Mutations in an antibody Fv designed against acylphosphatase

Target, acylphosphatase from Planctomycetota: MSETHPQSECQRVVVFYAGTVQGVGFRATTKRIAKNHAVTGWVRNEDDGRVQLQTQGNTQAVDGFLGEIASTLAHRIETMTKQAAPVQQDESDFSIQRKLWMQKWSN

Starting Fv, with heavy chain (HC) and light chain (LC) each numbered sequentially: VH: EVQLVESGGGLVQPGGSLRLSCAASEFLSEFVRLSWVRQAPGKGLEWVSVIIFFEYTFYADSVKGRFTISRDNSKNTLYLQMNSLRAEDTGVYYCARLRARKSGYWGQGTLVTVSS VL: DIQMTQSPSSLSASVGDRVTITCQASQDIGNFLNWYQQKPGKAPKLLIFDANKLQTGVPSRFSASGSGTDFTFTISSLQPEDIATYYCHQASSATLTFGQGTRLEIK

Predicted starting complex, target first:
């Protein structure tokens, strides 16, 4: 292995935001912010009223992305948790996701 | 009830350094957003810096690169490291929890004077 | 940075008068605007948050309104203890800027 930091440069995090975070444009704002950073992943509303974010990229890109979310949306966020997760292969964009079973029942 | 008490102010020459401390009477770890705000003599309030979610730091342009905000939850203390001080940094420095829905918590302030 | 322009810079009024202070933001800040009162020699005190919500323990003669860029703070019947400087404060972003203040005096 000749590369210095192939895995250490790329990280994935799982973040949960709680507060006044649903129905207020949080996910759309997060997707817009993601365009400013070299990250991939997704953001989704959870049944318990939280928003889940998963995102990956190099450390500077992920930290910059989370920092801009904090700067832009702090007024809506009461708590935030962050956990490391395994890097996903073949993830190429940042999207808004919905749970499939909720989509089935909402119609 | 939460009490915030600032300390570490004093007289310093231009180019010097000071470290301000803000001690909390209760668990500072419950405050996810903590700020420093200053007020020059006879002037209005000026936001200086904030630490959000224990790690994301932001600074006013006038202090960026010279000041560093930090916190130590084990000591219930917020810090402001001030380097390369200038005469225009003179004022009373408050630590505060801004936008608190229950109440705005402010300390009493500590005076920093930068002069020759 | 979001600039906050407060008017007037000073005001003199009689006990019982209706007092109005305005604040204008350089960009849309939604309803994320607070009003503070600062009496001489004291730390500032939060009176109103989220543009129009009265903080617990604040007398009902204080009120405020507005959204977007234009905000108004009102004391319906001025009392002697209301001598102070009043500040608007935007909380829509991490750069938590204040208006320049309005010094209120009793005639």

All structures and binding effects described here were predicted by computation, and none was measured in a laboratory.

Round 1. HC R99Y, in CDR-H3, left the modelled interface about as good as before. HC Arg99 had rested against target His75 and hydrogen-bonded to its backbone, whereas the tyrosine only grazed target Ala74. The arginine's contacts therefore seemed dispensable in this setting. The starting design remained the parent sequence.

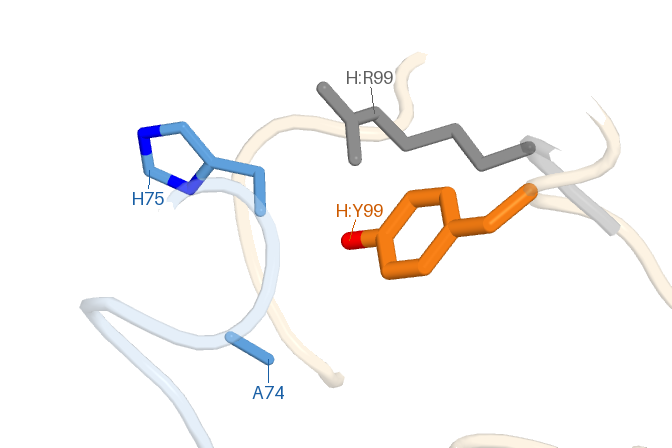
HC R99Y near target Ala74 and His75, with the old side chain in gray, the new one in orange and target residues in blue. Dashes in these pictures mark polar contacts in a single prediction; the description keeps to bonds found in a majority of the models.

Round 2. HC F53Y + Y56L, both in CDR-H2, gave a large predicted loss and was discarded. HC Phe53 had covered target Ala70, Ile77 and Met80, while HC Tyr56 lay against Leu66, Gly67, Ala70 and Met80, a nonpolar patch spanning helix and strand. The mutant could not be placed reliably on the target, so any cost of the added hydroxyl or the lost ring could only be inferred.

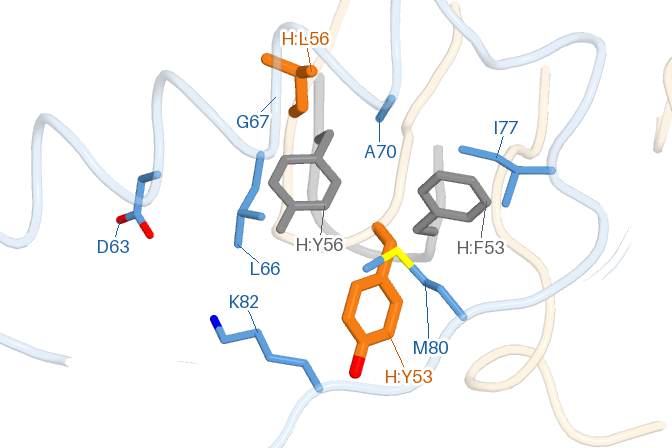
HC F53Y + Y56L with target residues including Leu66, Ala70, Ile77 and Met80.

Round 3. With HC F53V + Y56W, the modelled interface deteriorated sharply. One ring on the nonpolar patch was replaced by a short branched side chain and the other by a bulkier indole. No dependable binding pose emerged, leaving it unclear whether either size change was tolerable alone. The parent sequence was kept.

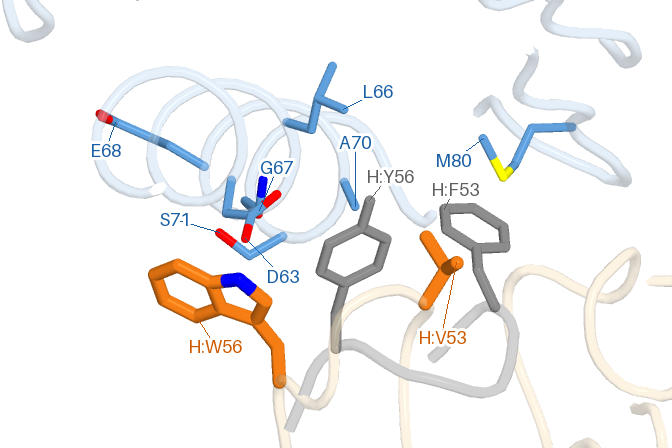
HC F53V + Y56W with target residues including Leu66, Gly67, Ala70 and Met80.

Round 4. HC Y56L alone produced a predicted loss and was not retained. Its pose was again uncertain, but leucine plausibly could not match a flat ring lying over target Gly67, where the lack of a side chain exposes the helix backbone. The loss was smaller than in round 2, suggesting that HC F53Y had added a cost there.

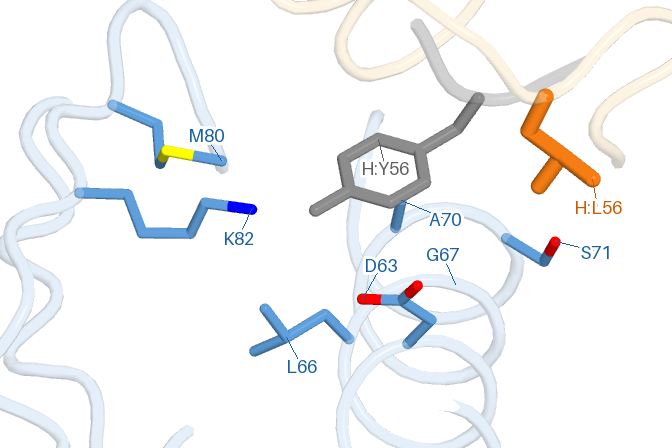
HC Y56L with target residues including Leu66, Gly67, Ala70 and Met80.

Round 5. HC Y56F + LC S92K brought a predicted gain and became the parent sequence. HC Phe56 preserved the packing on target Leu66, Gly67, Ala70 and Met80, so the tyrosine hydroxyl appeared unnecessary. In CDR-L3, LC Lys92 kept the serine's backbone hydrogen bond to target His75 and added packing against that residue, although the backbone bond between LC Ala94 and target Ser71 disappeared. Either mutation, or both, could have supplied the gain.

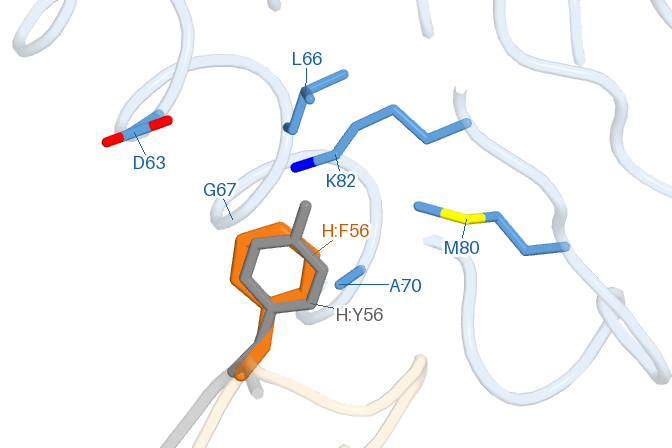
HC Y56F with target residues including Leu66, Gly67, Ala70 and Met80.

Round 6. HC V32R, in CDR-H1, made no appreciable difference to predicted binding. The valine had only brushed target Glu78, while the arginine hydrogen-bonded to the Glu78 backbone and packed against Thr79 on the same strand. The cost of ordering and desolvating a long charged side chain may have offset these contacts. The mutation was not carried forward.

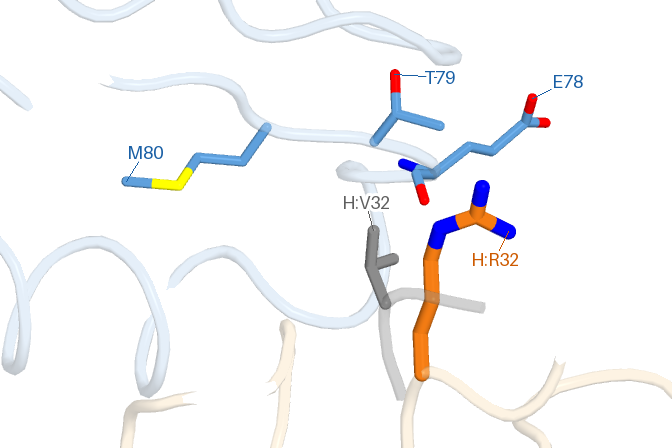
HC V32R beside target Glu78, Thr79 and Met80.

Round 7. The modelled interface was essentially no better or worse with HC R33K. In CDR-H1, HC Arg33 had hydrogen-bonded to the backbone of target Ala74. Lysine kept that bond, reached the Ile77 backbone and packed on Ala74, while HC Ile52 lost its contact with target Ala70. Either basic side chain seemed suited to the backbone carbonyls near the helix end, and arginine stayed.

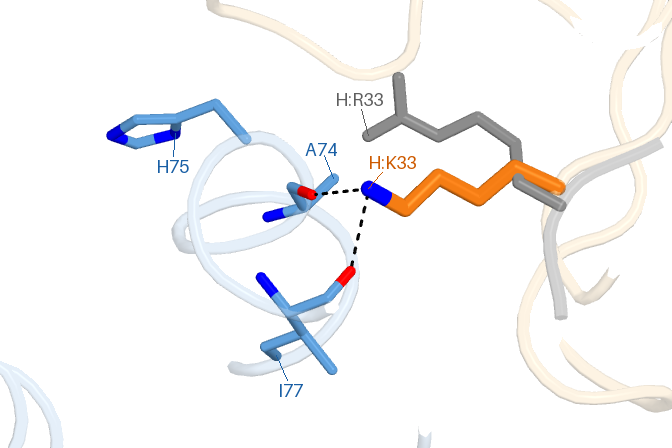
HC R33K beside target Ala74, His75 and Ile77.

Round 8. A large predicted loss followed HC F53I + F58L, which was rejected. The mutations removed the CDR-H2 rings that had packed on target Ala70, Ile77 and Met80 (HC Phe53) and on target Ser71 (HC Phe58). Hydrophobic character alone was apparently insufficient at one or both positions, though the mutant had no reliable pose to show why.

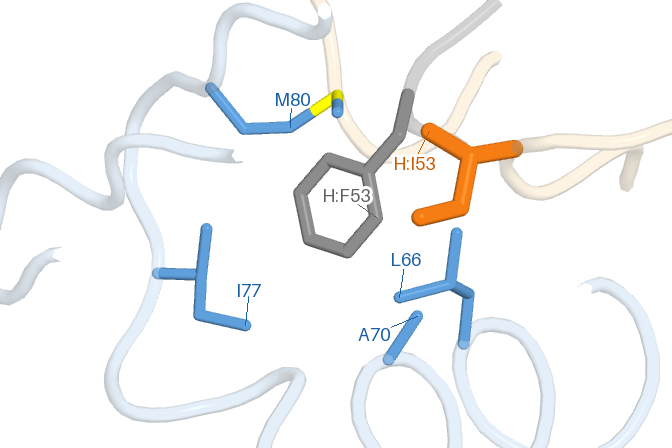
HC F53I with target Leu66, Ala70, Ile77 and Met80.

Round 9. HC V32I + LC S93G improved the modelled interface and formed the new parent sequence. The longer HC Ile32 packed against target Glu78, which valine had scarcely reached. LC Ser93 had made no stable contact, but LC Gly93 formed a backbone hydrogen bond to target His75 as LC Lys92 lost its own. LC Ala94 regained its backbone bond and packing with target Ser71. Glycine's flexibility may have let CDR-L3 settle against the helix, but neither mutation was tested alone.

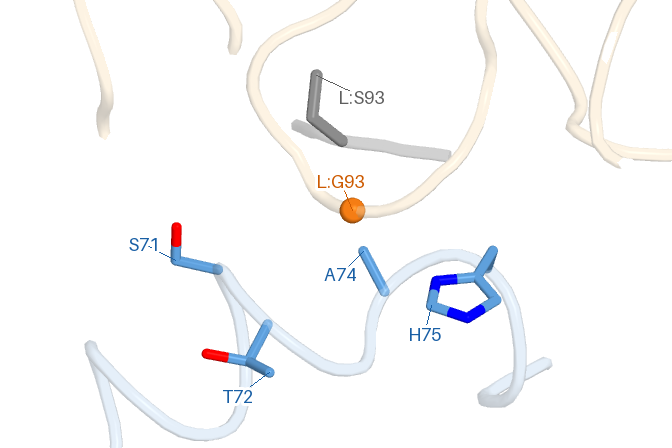
LC S93G with target Ser71, Thr72, Ala74 and His75.

Round 10. HC R33K + F53G caused a large predicted loss and was dropped. HC Lys33 preserved the bonds that arginine now made to the backbone of target Ala74 and Ile77. HC Gly53, however, lost the packing on target Ala70 and Ile77 and retained only marginal contact with Met80. HC Ile32 gained contact with target Thr79, the His75 bond moved from LC Gly93 back to LC Lys92, and LC Ala94 lost its Ser71 bond. Since R33K had been neutral in an earlier parent sequence, removal of the ring was the likelier cause.

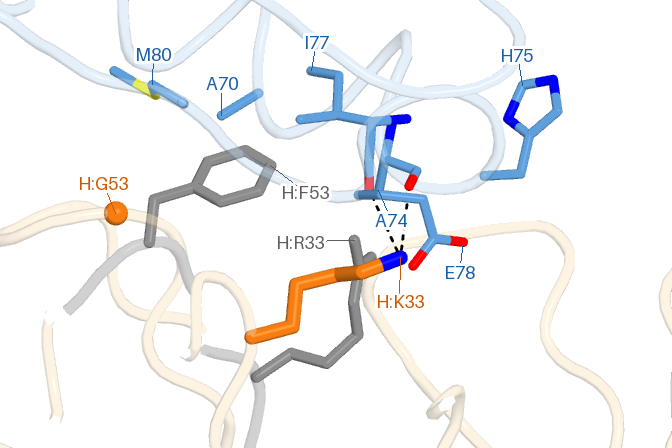
HC R33K + F53G with target residues including Ala70, Ala74, Ile77 and Met80.

Round 11. The modelled interface deteriorated greatly with HC F53L + E55T, so the parent sequence stood. HC Leu53 still packed on target Ala70, Ile77 and Met80, but the short, neutral HC Thr55 could not replace the CDR-H2 glutamate's salt bridge to target Lys82. HC Ile52 also lost its packing on target Ala70, and LC Gly93 its bond to His75. The missing charge pair was a plausible cause, although a poorer leucine fit could not be excluded.

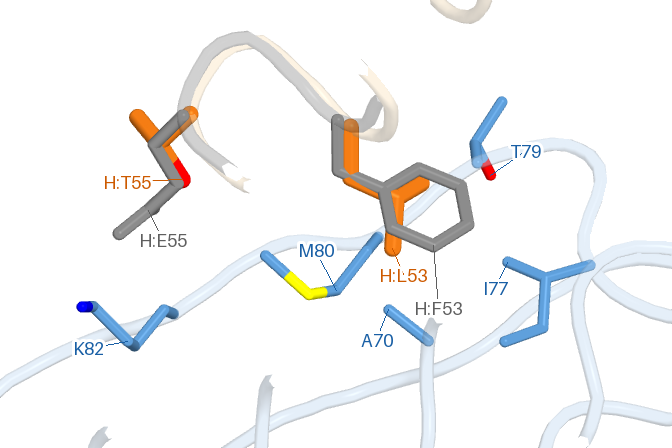
HC F53L + E55T with target residues including Ala70, Ile77, Met80 and Lys82.

Round 12. HC E55F + LC A91V resulted in a large predicted loss and was set aside. HC Phe55 gave up the salt bridge to target Lys82 without finding a lasting contact, and HC Ile52 no longer packed on target Ala70. In CDR-L3, LC Val91 only skimmed target His75, as alanine had. This pointed toward the lost salt bridge, without clearing the bulkier valine.

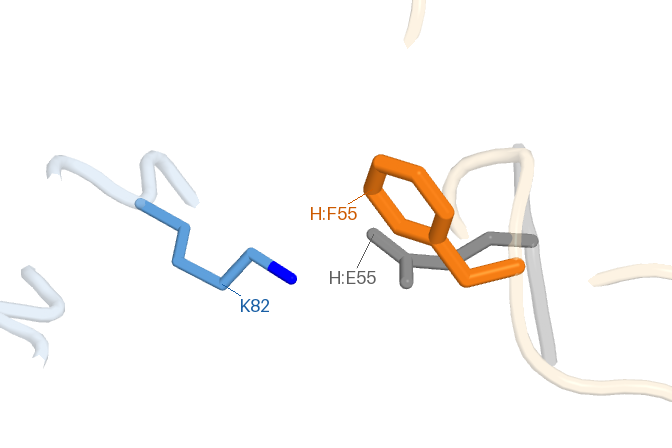
HC E55F near target Lys82.

Round 13. HC F56W + LC G93F led to a large predicted loss and was not adopted. HC Trp56 contacted the same target residues as phenylalanine. LC Phe93 lost the glycine's backbone bond to target His75 and barely reached Ser71. LC Lys92 recovered its His75 bond, but the LC Ala94 bond to Ser71 and the HC Ile52 packing on Ala70 were lost. Added bulk at either site may have disturbed the fit along the helix.

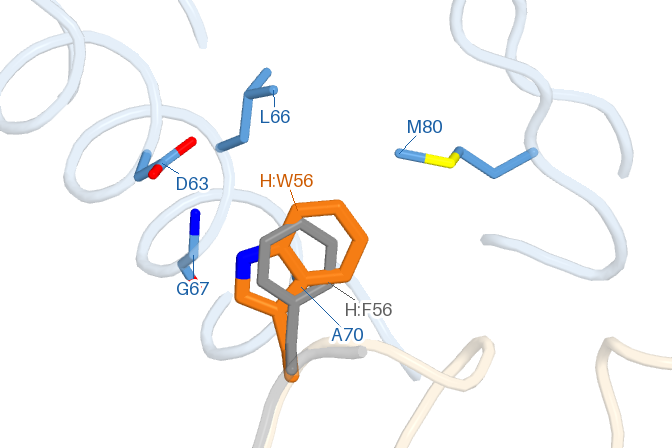
HC F56W with target Asp63, Leu66, Gly67, Ala70 and Met80.

Round 14. LC T95Y, in CDR-L3, yielded a predicted gain and was taken into the parent sequence. The threonine had made no consistent target contact, and the tyrosine touched target Ser71 only lightly. So small a contact did not explain the improvement, which may have reflected support of the loop's conformation.

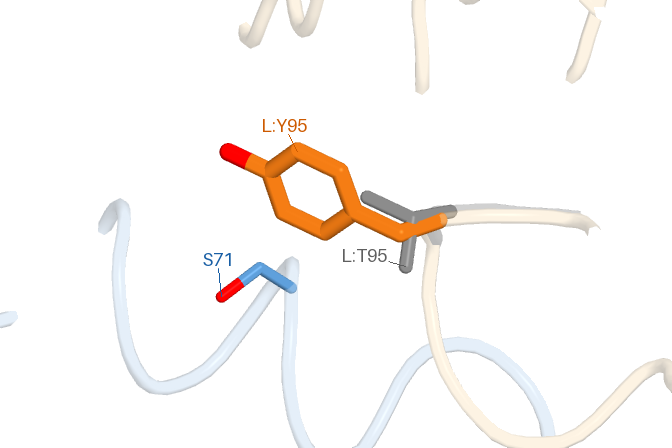
LC T95Y near target Ser71.

Round 15. With HC F53Y + E55D, the modelled interface deteriorated, and the parent sequence was retained. HC Tyr53 kept contact with target Ile77 and Met80 but lost Ala70. HC Asp55 preserved the negative charge yet formed no salt bridge to target Lys82, perhaps because it was a methylene shorter. HC Ile32 lost its packing on target Glu78, and new contacts from HC Phe31 to Thr79 and HC Phe54 to Met80 did not compensate.

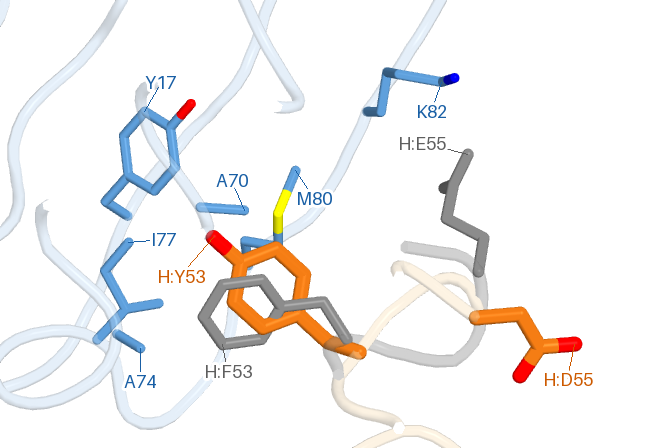
HC F53Y + E55D with target residues including Ala70, Ile77, Met80 and Lys82.

The best design came from round 14 and carried HC V32I + Y56F and LC S92K + S93G + T95Y. It showed a large predicted gain over the start, with moderate confidence in the modelled interface.

Final sequence: VH: EVQLVESGGGLVQPGGSLRLSCAASEFLSEFIRLSWVRQAPGKGLEWVSVIIFFEFTFYADSVKGRFTISRDNSKNTLYLQMNSLRAEDTGVYYCARLRARKSGYWGQGTLVTVSS VL: DIQMTQSPSSLSASVGDRVTITCQASQDIGNFLNWYQQKPGKAPKLLIFDANKLQTGVPSRFSASGSGTDFTFTISSLQPEDIATYYCHQAKGAYLTFGQGTRLEIK

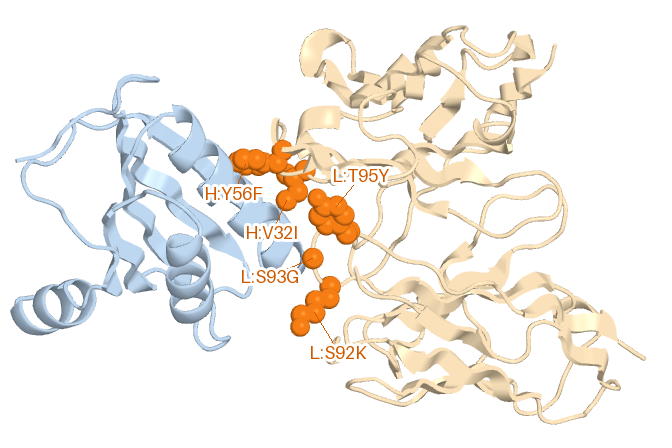
The final complex, with the target in pale blue, the binder in pale orange and side chains that differ from the start as orange spheres.

The predictions favored aromatic coverage of the target's Leu66, Gly67, Ala70, Ile77 and Met80, supplied by HC Phe53 and Phe56, with HC Ile52 on Ala70 and HC Phe58 on Ser71. They also favored glutamate at HC 55, with the charge and reach to pair with target Lys82. Every variant replacing HC Phe53 or Glu55 lost ground, although each carried a second mutation.

Near the helix end, the models accepted arginine or lysine at HC 33 to bond with the backbone of target Ala74 and Ile77. The favored light chain packed LC Phe32 on target His75 and Arg76 and LC Lys92 on His75, used the backbones of LC Gly93 and Ala94 to bond with His75 and Ser71, and had tyrosine at LC 95. At target Glu78, HC Ile32 provided packing and HC Arg99 ended in a salt bridge, though arginine at HC 32 had added nothing and HC 99 had earlier tolerated tyrosine.

The predictions argued against leucine at HC 56 and, less directly, against replacing the HC 53 ring, shortening or neutralizing HC Glu55, and combining tryptophan at HC 56 with phenylalanine at LC 93.